Side-chain replacements in a nanobody designed against a Chloroflexota protein

The target is the ribosomal RNA adenine methylase transferase N-terminal domain-containing protein from Chloroflexota bacterium.

Target sequence: MRHLLEAAPPPELLVLTVQREVAERMVASPPEMSLLALGVQFYCTPRIVGRIPAGAFYPRPKVDSAVVRLDRRDDSPAGDVTADAFFRTARAGFSQPRKQLRNSLAAGLGVAASQAEQWLAAAGIVQQRRAETLTLAEWGALARAVEGRSWGPRS

Starting nanobody (VHH), numbered sequentially along the chain: QVQLQESGGGLVQAGGSLRLSCAASERTFRYPLMGWFRQGPGKEREFAAAIVWVLGETYYADSVKGRFTISRDNDKNTVYLQMNSLKPDDTAVYYCAAARSVNLNVGFRASSFSYWGQGTQVTVSS

Predicted structure:
């Protein structure tokens, strides 16, 4: 009944007003990717659509704000991967952000560095990469490798 | 529109703990801001805690910071408030609230939330 009574599907967008620096992190791309950016961009396409000076608010915040529009995606740029698998892998990779991904991924998932190296190779990711440089598609491929769903996992 | 239903209130001794639950009638993904307000006897409704899932961030009123923890479970469409070290001043009706948008720069006012539960009573005896 609900579907029959609606003229169109509910809107698939969200609007946030946040500190300018937070908005910039939400819309960031490699080589400045962050876990925040991945969290947003896995589900939505973010766009900064406006700026609001601090003086336009009560109480006045310490910094300028930005308005971010989030349009829900129909399909994930990460590909065929569950959110749980994707974010478990991404959180592990970002756990030590100043280290090469092979080391931070291994530490975060509790495995030897050689296992993390095998997963990176299976995902087509150069061993010296850092978490902030990977695209959503690369994180998706890495998550699939961690789950054992890469192309030919022992070939 | 979303329906919000609180549960878990009751009578507790000072120093005790309670966990409140807020069940949503639709996916909580659609509500980037969810939170808890409370209204004590003869007082205005005041902010207690909020969670912004898009940012993975939680926010607390100074009066509850360190004692209360807000969390959410998107699979169960539920938001929780764990209340520890309860004081008689925490006695209030606790309301779950939700919004389709969030402005983090001006604080969390009741007017920022469009959807409200009916409330659950928490009474802390001395």
């Amino acid at each position: 009944m609900r579907h029959l009574l609606e003229a169109a599907p509910p809107p698939e967008l969200l609007v946030l007003t946040v500190q300018r620096e937070v908005a910039e992190r939400m819309v960031a791309s490699p080589p400045e990717m962050s876990l925040l950016a991945l969290g947003v961009q896995f589900y939505c396409t973010p766009r900064i659509v406006g700026r609001i000076p601090a003086g336009a608010f009560y109480p006045r915040p310490k910094v300028d704000s930005a308005v971010v529009r989030l349009d829900r995606r129909d399909d994930s740029p990460a590909g065929d991967v569950t959110a749980d698998a994707f974010f478990r892998t991404a959180r592990a990779g970002f756990s030590q952000p100043r280290k090469q991904l092979r080391n931070s991924l291994a530490a975060g998932l509790g495995v030897a560095a050689s296992q993390a190296e095998q997963w990176l190779a299976a995902a087509g990711i150069v061993q010296q990469r850092r978490a902030e440089t990977l695209t959503l598609a690369e994180w998706g491929a890495l998550a699939r490798a961690v789950e054992g769903r890469s192309w030919g996992p022992r070939s | 529109q979303v329906q919000l239903q609180e549960s878990g209130g009751g009578l507790v001794q000072a120093g005790g703990s309670l966990r409140l639950s807020c069940a949503a009638s639709e996916r909580t993904f659609r509500y980037p801001l969810m939170g808890w307000f409370r209204q004590g006897p003869g007082k205005e409704r005041e902010f207690a805690a909020a969670i912004v899932w898009v940012l993975g961030e939680t926010y607390y009123a100074d009066s509850v910071k360190g004692r209360f923890t807000i969390s959410r479970d998107n699979d169960k469409n539920t938001v929780y408030l764990q209340m520890n070290s309860l004081k008689p001043d925490d006695t209030a009706v606790y309301y779950c609230a939700a919004a389709r948008s969030v402005n983090l720069n001006v604080g969390f006012r009741a007017s920022s939330f469009s959807y409200w539960g009916q409330g659950t009573q928490v009474t802390v005896s001395s």

All structures and binding effects described here are predicted by computation, not measured in a laboratory.

The sequence containing Arg30Leu + Leu104Glu is predicted to bind the target more loosely than the starting design, the initial parent sequence. In the parent, Arg30 of CDR1 grazes target Leu14, while Leu104 of CDR3 rests against target Val18 and forms a backbone hydrogen bond with target Thr17. The mutant has no reliable bound structure. Glutamate could keep the backbone bond but probably suits the nonpolar Val18 poorly.

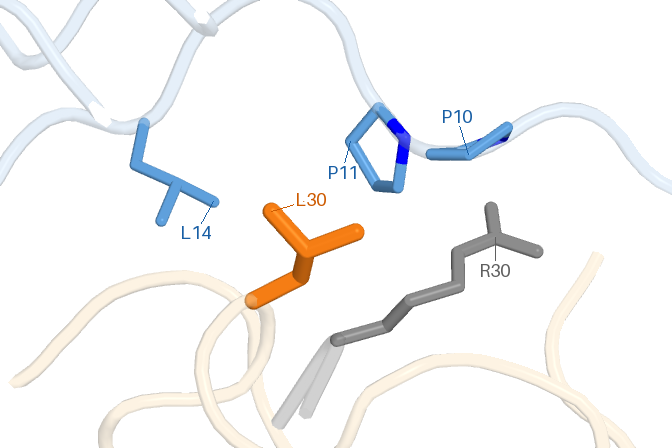
Arg30Leu is shown near target Pro10, Pro11 and Leu14, with the old side chain gray, the new one orange and target residues blue. Throughout, dashed lines are the polar contacts of just the one model drawn; the description keeps to bonds found in a majority of the models.

Predicted binding strength for the Arg27Thr + Arg30Tyr mutant is lower than for the parent sequence. Binder Arg27, also in CDR1, lies near the like charge of target Arg72, so a neutral residue might be expected to help. The mutant cannot be placed with confidence, however, and the contacts do not explain the loss.

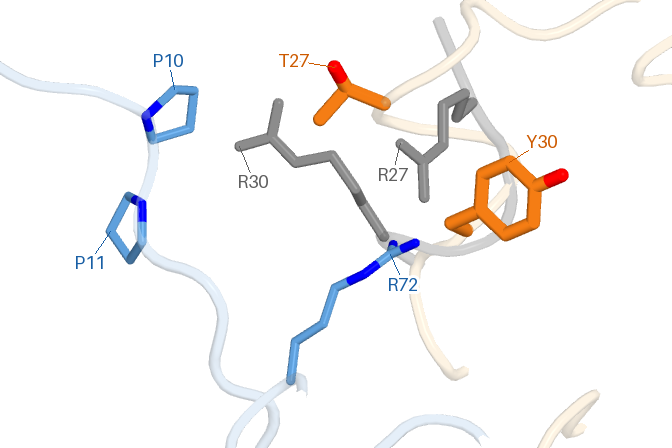
Arg27Thr + Arg30Tyr is overlaid on the parent pose near target Pro10, Pro11 and Arg72.

With Arg30Lys + Leu55Phe installed, the nanobody is predicted to be an inferior binder. Lysine preserves the charge at position 30, whereas phenylalanine enlarges a CDR2 side chain that sits against Met26 in a target helix. No dependable pose emerges. The rigid ring may fit there less well than leucine.

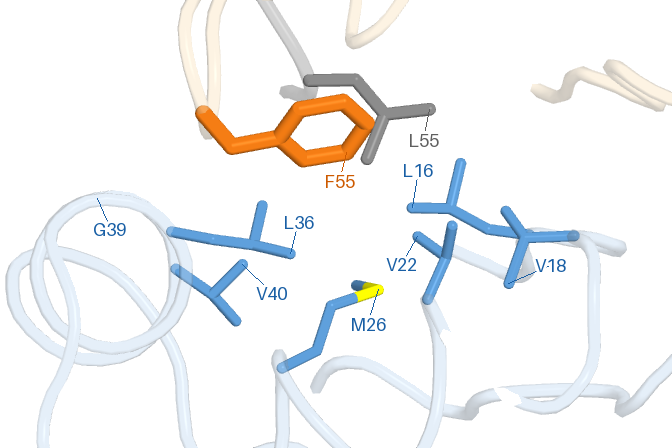
Leu55Phe is shown among target Leu16, Met26, Leu36 and Val40.

The next mutant carries Arg100Leu + Ser101Thr, which diminishes modelled binding. Both positions are in CDR3, where Arg100 brushes target Leu14 and Val15, and Ser101 lies against Val15. The mutant's placement is uncertain, so there is no sign that the added nonpolar surface finds a use along this target strand.

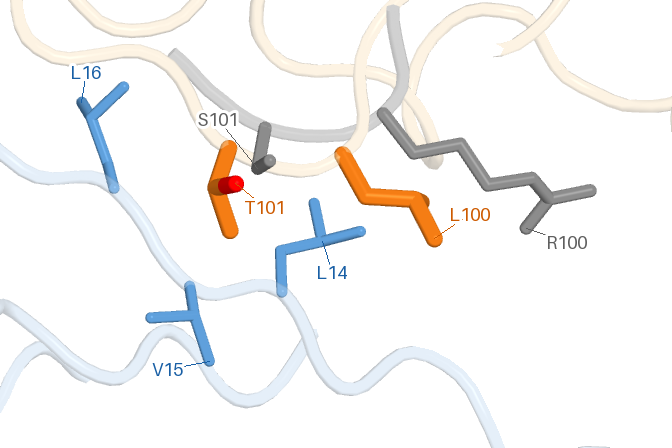
Arg100Leu + Ser101Thr is shown beside target Leu14, Val15 and Leu16.

Arg27Tyr + Asn103Arg weakens predicted binding to the target. The repulsion between binder position 27 and target Arg72 is again removed, but so is the compact CDR3 amide that contacts target Thr17 and Phe57. No trustworthy complex results. A long, charged side chain may be hard to accommodate at position 103.

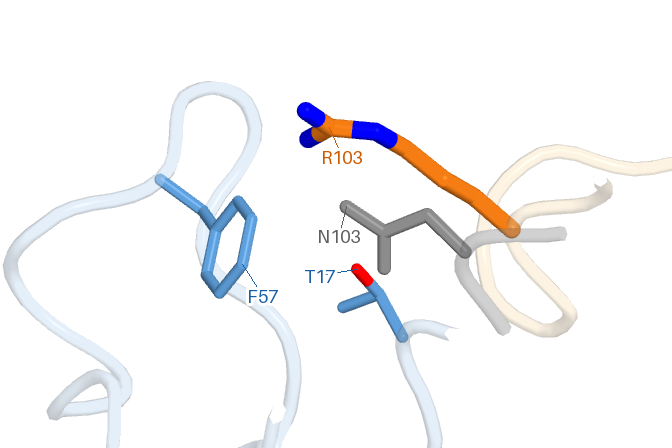
Asn103Arg is shown with target Thr17 and Phe57.

The sequence containing Phe29Tyr + Asn103Leu is expected to bind more loosely than the parent. Binder Phe29 lies against target Cys44 and Arg72, where tyrosine adds a hydroxyl that may lack room or a partner. Leucine resembles Asn103 in size but has no polar group. The binding mode is unresolved, and either replacement could be responsible.

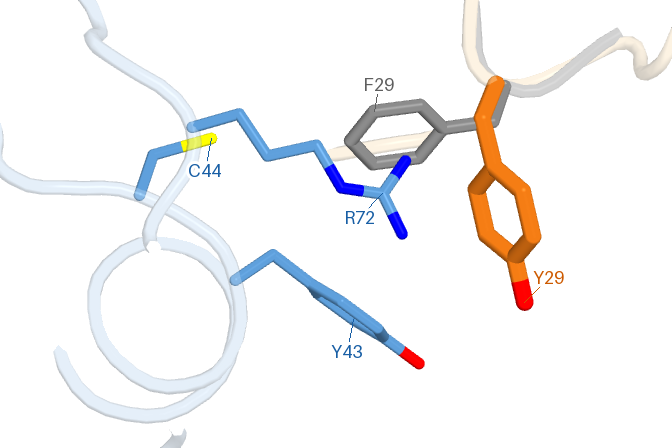
Phe29Tyr is overlaid on the parent pose near target Tyr43, Cys44 and Arg72.

Computed binding strength for the Leu55Trp + Ser101Ile mutant falls below that of the parent sequence. Both replacements add bulk, one facing target Met26 and the other target Val15, and the mutant finds no well-defined position. Together with the earlier phenylalanine and threonine mutants, this hints that aromatic rings at 55 or beta-branched residues at 101 fit poorly.

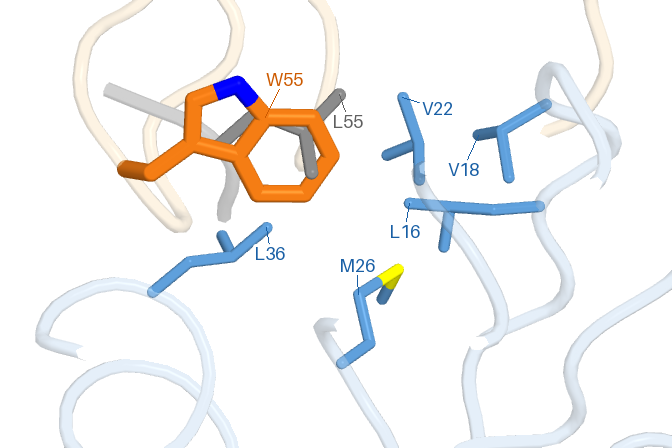
Leu55Trp is overlaid on the parent pose near target Leu16, Met26 and Leu36.

With Ser101Glu + Arg109Leu installed, the nanobody is predicted to be a superior binder, and this mutant becomes the parent sequence. Glu101 touches target Val15 more lightly than serine does, and CDR3 position 109 has no persistent target contact before or after. These contacts do not account for the gain. Both replacements reduce positive charge, so an indirect effect on electrostatics or loop shape is possible.

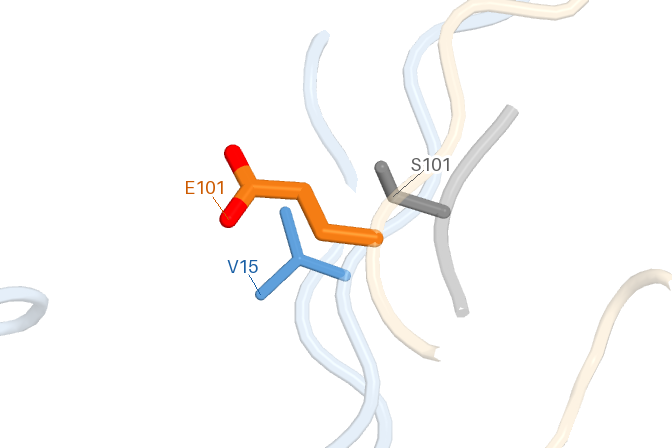
Ser101Glu is shown next to target Val15.

Arg30Phe + Leu104Phe is examined next, and it greatly diminishes predicted binding. In the new parent, binder Arg30 forms a salt bridge with target Glu12, which phenylalanine cannot make. The other ring may crowd the backbone pairing between binder position 104 and target Thr17. The mutant yields no credible pose with which to test either explanation.

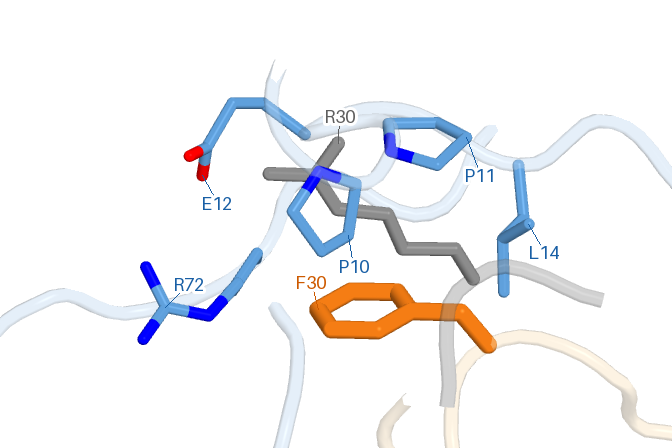
Arg30Phe is shown near target Pro11, Glu12, Leu14 and Arg72.

Arg30Gln + Val54Ile greatly strengthens modelled binding, and both replacements are carried forward. Gln30 gives up the salt bridge and only skims target Glu12 and Leu14. In CDR2, Val54 contacts target Leu16 and Leu70, while Ile54 keeps these and also reaches Leu14, Val40 and Tyr43. Better filling of this hydrophobic pocket between the target's strands and a helix is the likeliest source of the gain, although neither replacement is tested alone.

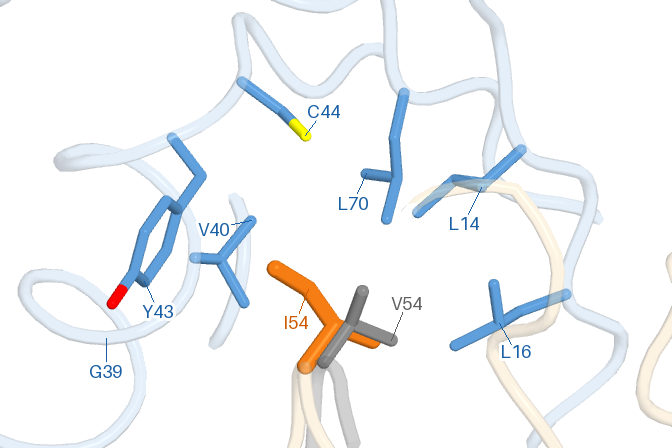
Val54Ile is shown among target Leu14, Leu16, Val40, Tyr43 and Leu70.

The sequence containing Asn103Met + Leu104Phe is predicted to bind far more loosely than the parent. Binder Asn103 contacts target Thr17, and Leu104 pairs with the Thr17 backbone while covering Val18. No convincing complex is obtained. Both mutants with Phe104 fare very poorly, suggesting that this strand edge has little tolerance for a ring there.

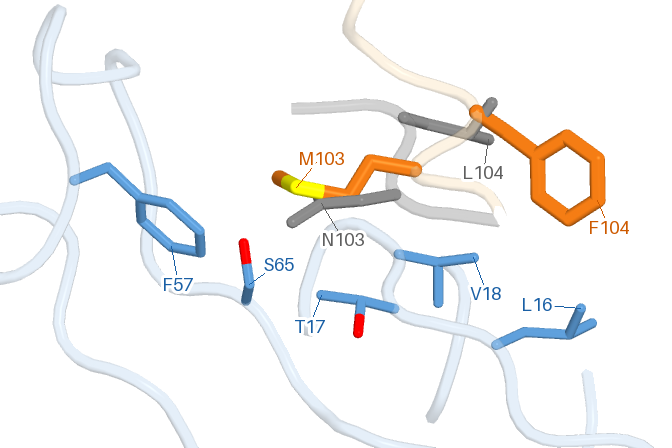
Asn103Met + Leu104Phe is shown with target Thr17, Val18 and Phe57.

Predicted binding strength for the Ile54Trp + Asn105Asp mutant is far below that of the parent sequence, and its pose is indeterminate. Tryptophan is probably too large for the pocket that binder Ile54 occupies. In CDR3, Asn105 contacts target Pro61 and hydrogen-bonds to Ser65. Aspartate keeps that shape but trades the amide's hydrogen-bond donor for a negative charge.

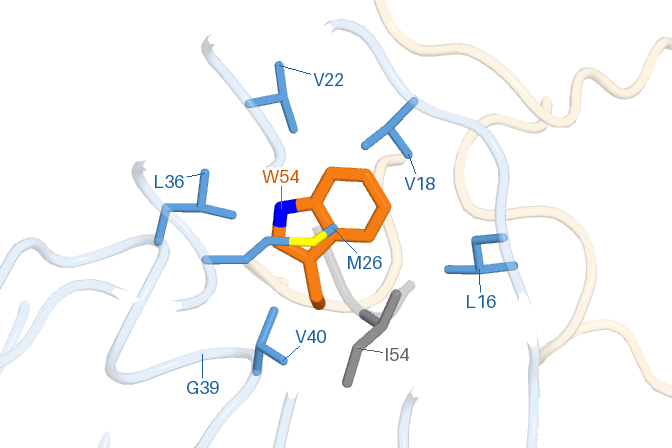
Ile54Trp is shown near target Leu16, Met26, Leu36 and Val40.

With Phe29Thr + Asn105Met installed, the nanobody is expected to be a much inferior binder. Phe29 covers target Glu12, Leu14, Cys44 and Arg72, whereas Thr29 only grazes Arg72. Met105 loses the hydrogen bond to target Ser65 but spreads over Thr17, Val18, Gln19, Phe57, Pro61 and Ser65. The pose shifts, bringing binder Val106 onto target Phe57 and taking Ile54 off Leu16. The broader CDR3 contact apparently does not offset these losses.

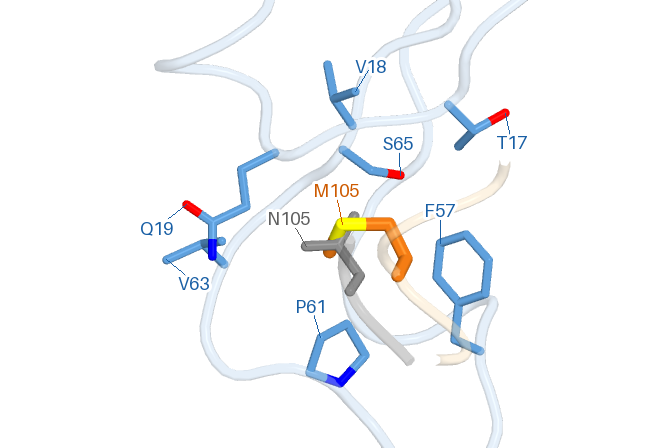
Asn105Met is shown among target Thr17, Gln19, Phe57, Pro61 and Ser65.

The next mutant carries Gln30Ser + Ser112Gln, which enhances computed binding and gives a new parent sequence. Where Gln30 makes only glancing contacts, Ser30 sits against target Pro11 and hydrogen-bonds to its backbone. Binder Arg100 also settles on target Pro9 and bonds to the backbone of Pro9 and Pro10, although Leu55 loses target Leu36. Position 112 in CDR3 makes no lasting target contact with either residue. The small serine plausibly lets the binder approach this proline-rich loop, whose carbonyls can accept hydrogen bonds.

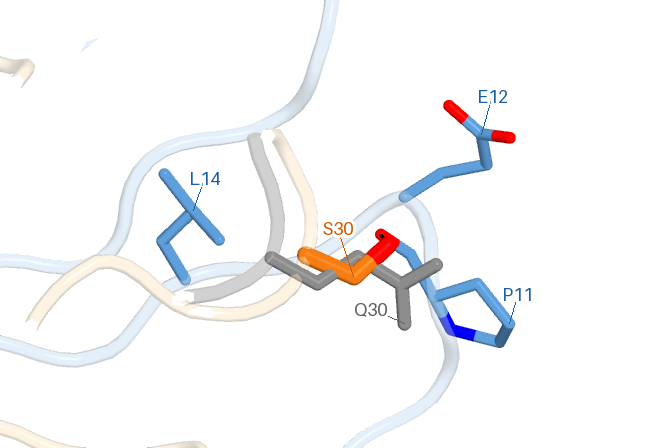
Gln30Ser is shown near target Pro11, Glu12 and Leu14.

Phe29Tyr + Tyr115Met greatly weakens predicted binding. Tyr29 loses target Cys44 and Arg72 and retains only a light touch on Leu14, while Met115 in CDR3 loses the marginal contact of Tyr115 with target Ala8. Binder Leu55 regains target Leu36, but the Ser30 bond to Pro11 disappears, and both Ile54 and Leu55 leave Leu16. The hydroxyl may displace the ring and disturb its neighbors, consistent with the earlier Tyr29 mutant.

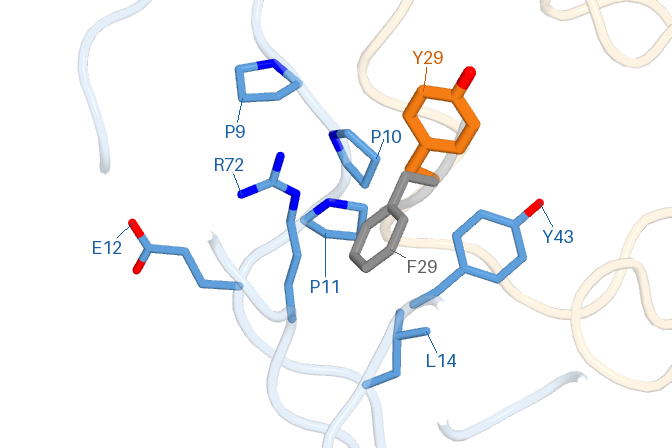
Phe29Tyr is shown near target Pro11, Leu14, Tyr43 and Arg72.

The sequence containing Leu55Ser + Glu101Asp is predicted to bind much more loosely than the parent. Binder Leu55 contacts target Leu16 and Met26, and Glu101 lies along target Pro9 and Val15. Both replacements shorten the side chain, and no reliable pose remains. Serine probably leaves the hydrophobic patch uncovered, while aspartate keeps the charge with less reach.

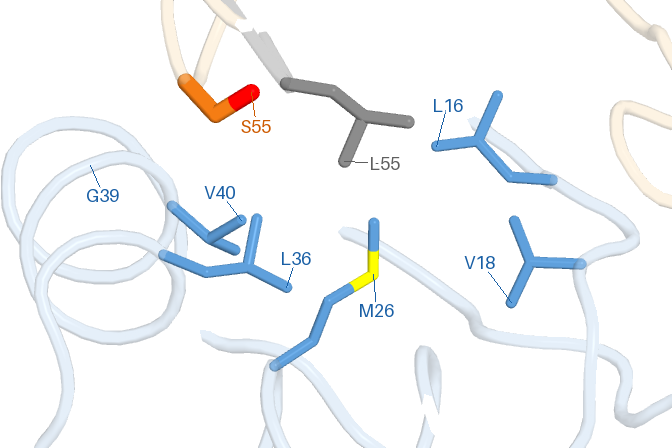
Leu55Ser is shown near target Leu16, Met26, Leu36 and Val40.

Modelled binding strength for the Phe29Leu + Leu55Val mutant is far lower than for the parent sequence, with no clearly defined complex. Both binder positions stay hydrophobic but shrink. Leucine may not reproduce the flat contact of Phe29 with target Leu14, Cys44 and Arg72, and valine may fall short of target Leu16 and Met26. Shape therefore seems to matter as well as hydrophobicity.

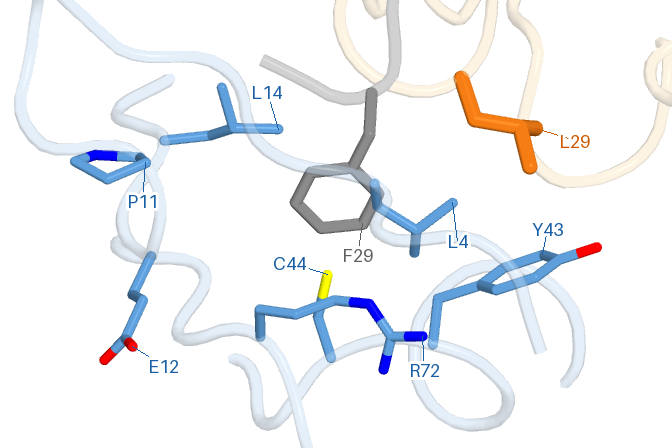
Phe29Leu is shown near target Leu14, Tyr43, Cys44 and Arg72.

The best design overall carries Arg30Ser + Val54Ile + Ser101Glu + Arg109Leu + Ser112Gln. It is predicted to bind far better than the starting design, with a confidently modelled interface.

Final nanobody sequence: QVQLQESGGGLVQAGGSLRLSCAASERTFSYPLMGWFRQGPGKEREFAAAIVWILGETYYADSVKGRFTISRDNDKNTVYLQMNSLKPDDTAVYYCAAAREVNLNVGFLASQFSYWGQGTQVTVSS

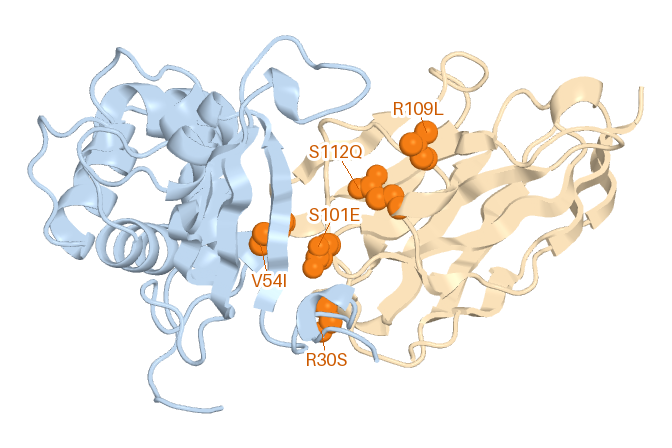
The final complex is shown with the target pale blue, the binder pale orange and side chains that differ from the start as orange spheres.

The predictions favor a binder that pairs with the target's exposed strand edge and fills the hydrophobic surface beside it. In CDR3, Val102 and Leu104 supply backbone hydrogen bonds, Val102 to target Val15 and Thr17 and Leu104 to Thr17, while their aliphatic side chains cover Leu16 and Val18. Compact amides are favored at binder positions 103 and 105, against target Thr17 and Ser65. In CDR2, isoleucine at 54 suits the pocket of target Leu16, Val40, Tyr43 and Leu70, and leucine at 55 suits Leu16 and Met26. The unvaried binder residues Pro32, Trp53 and Val106 cover target Leu14, Tyr43 and Phe57, respectively. In CDR1, phenylalanine is preferred at 29, against target Leu14, Cys44 and Arg72.

Along the target's proline-rich loop, the predictions favor polar binder residues: Ser30 and Arg100 as donors to the backbone, Glu101 against Pro9, and Arg27 in a salt bridge with Glu12 despite its proximity to Arg72. They disfavor tryptophan at 54, aromatic rings at 30, 55 and 104, smaller residues at 29 and 55, a hydroxyl on the ring at 29, and the replacements tried at 103 and 105. Because every mutant changes two positions, each single-residue preference remains an inference.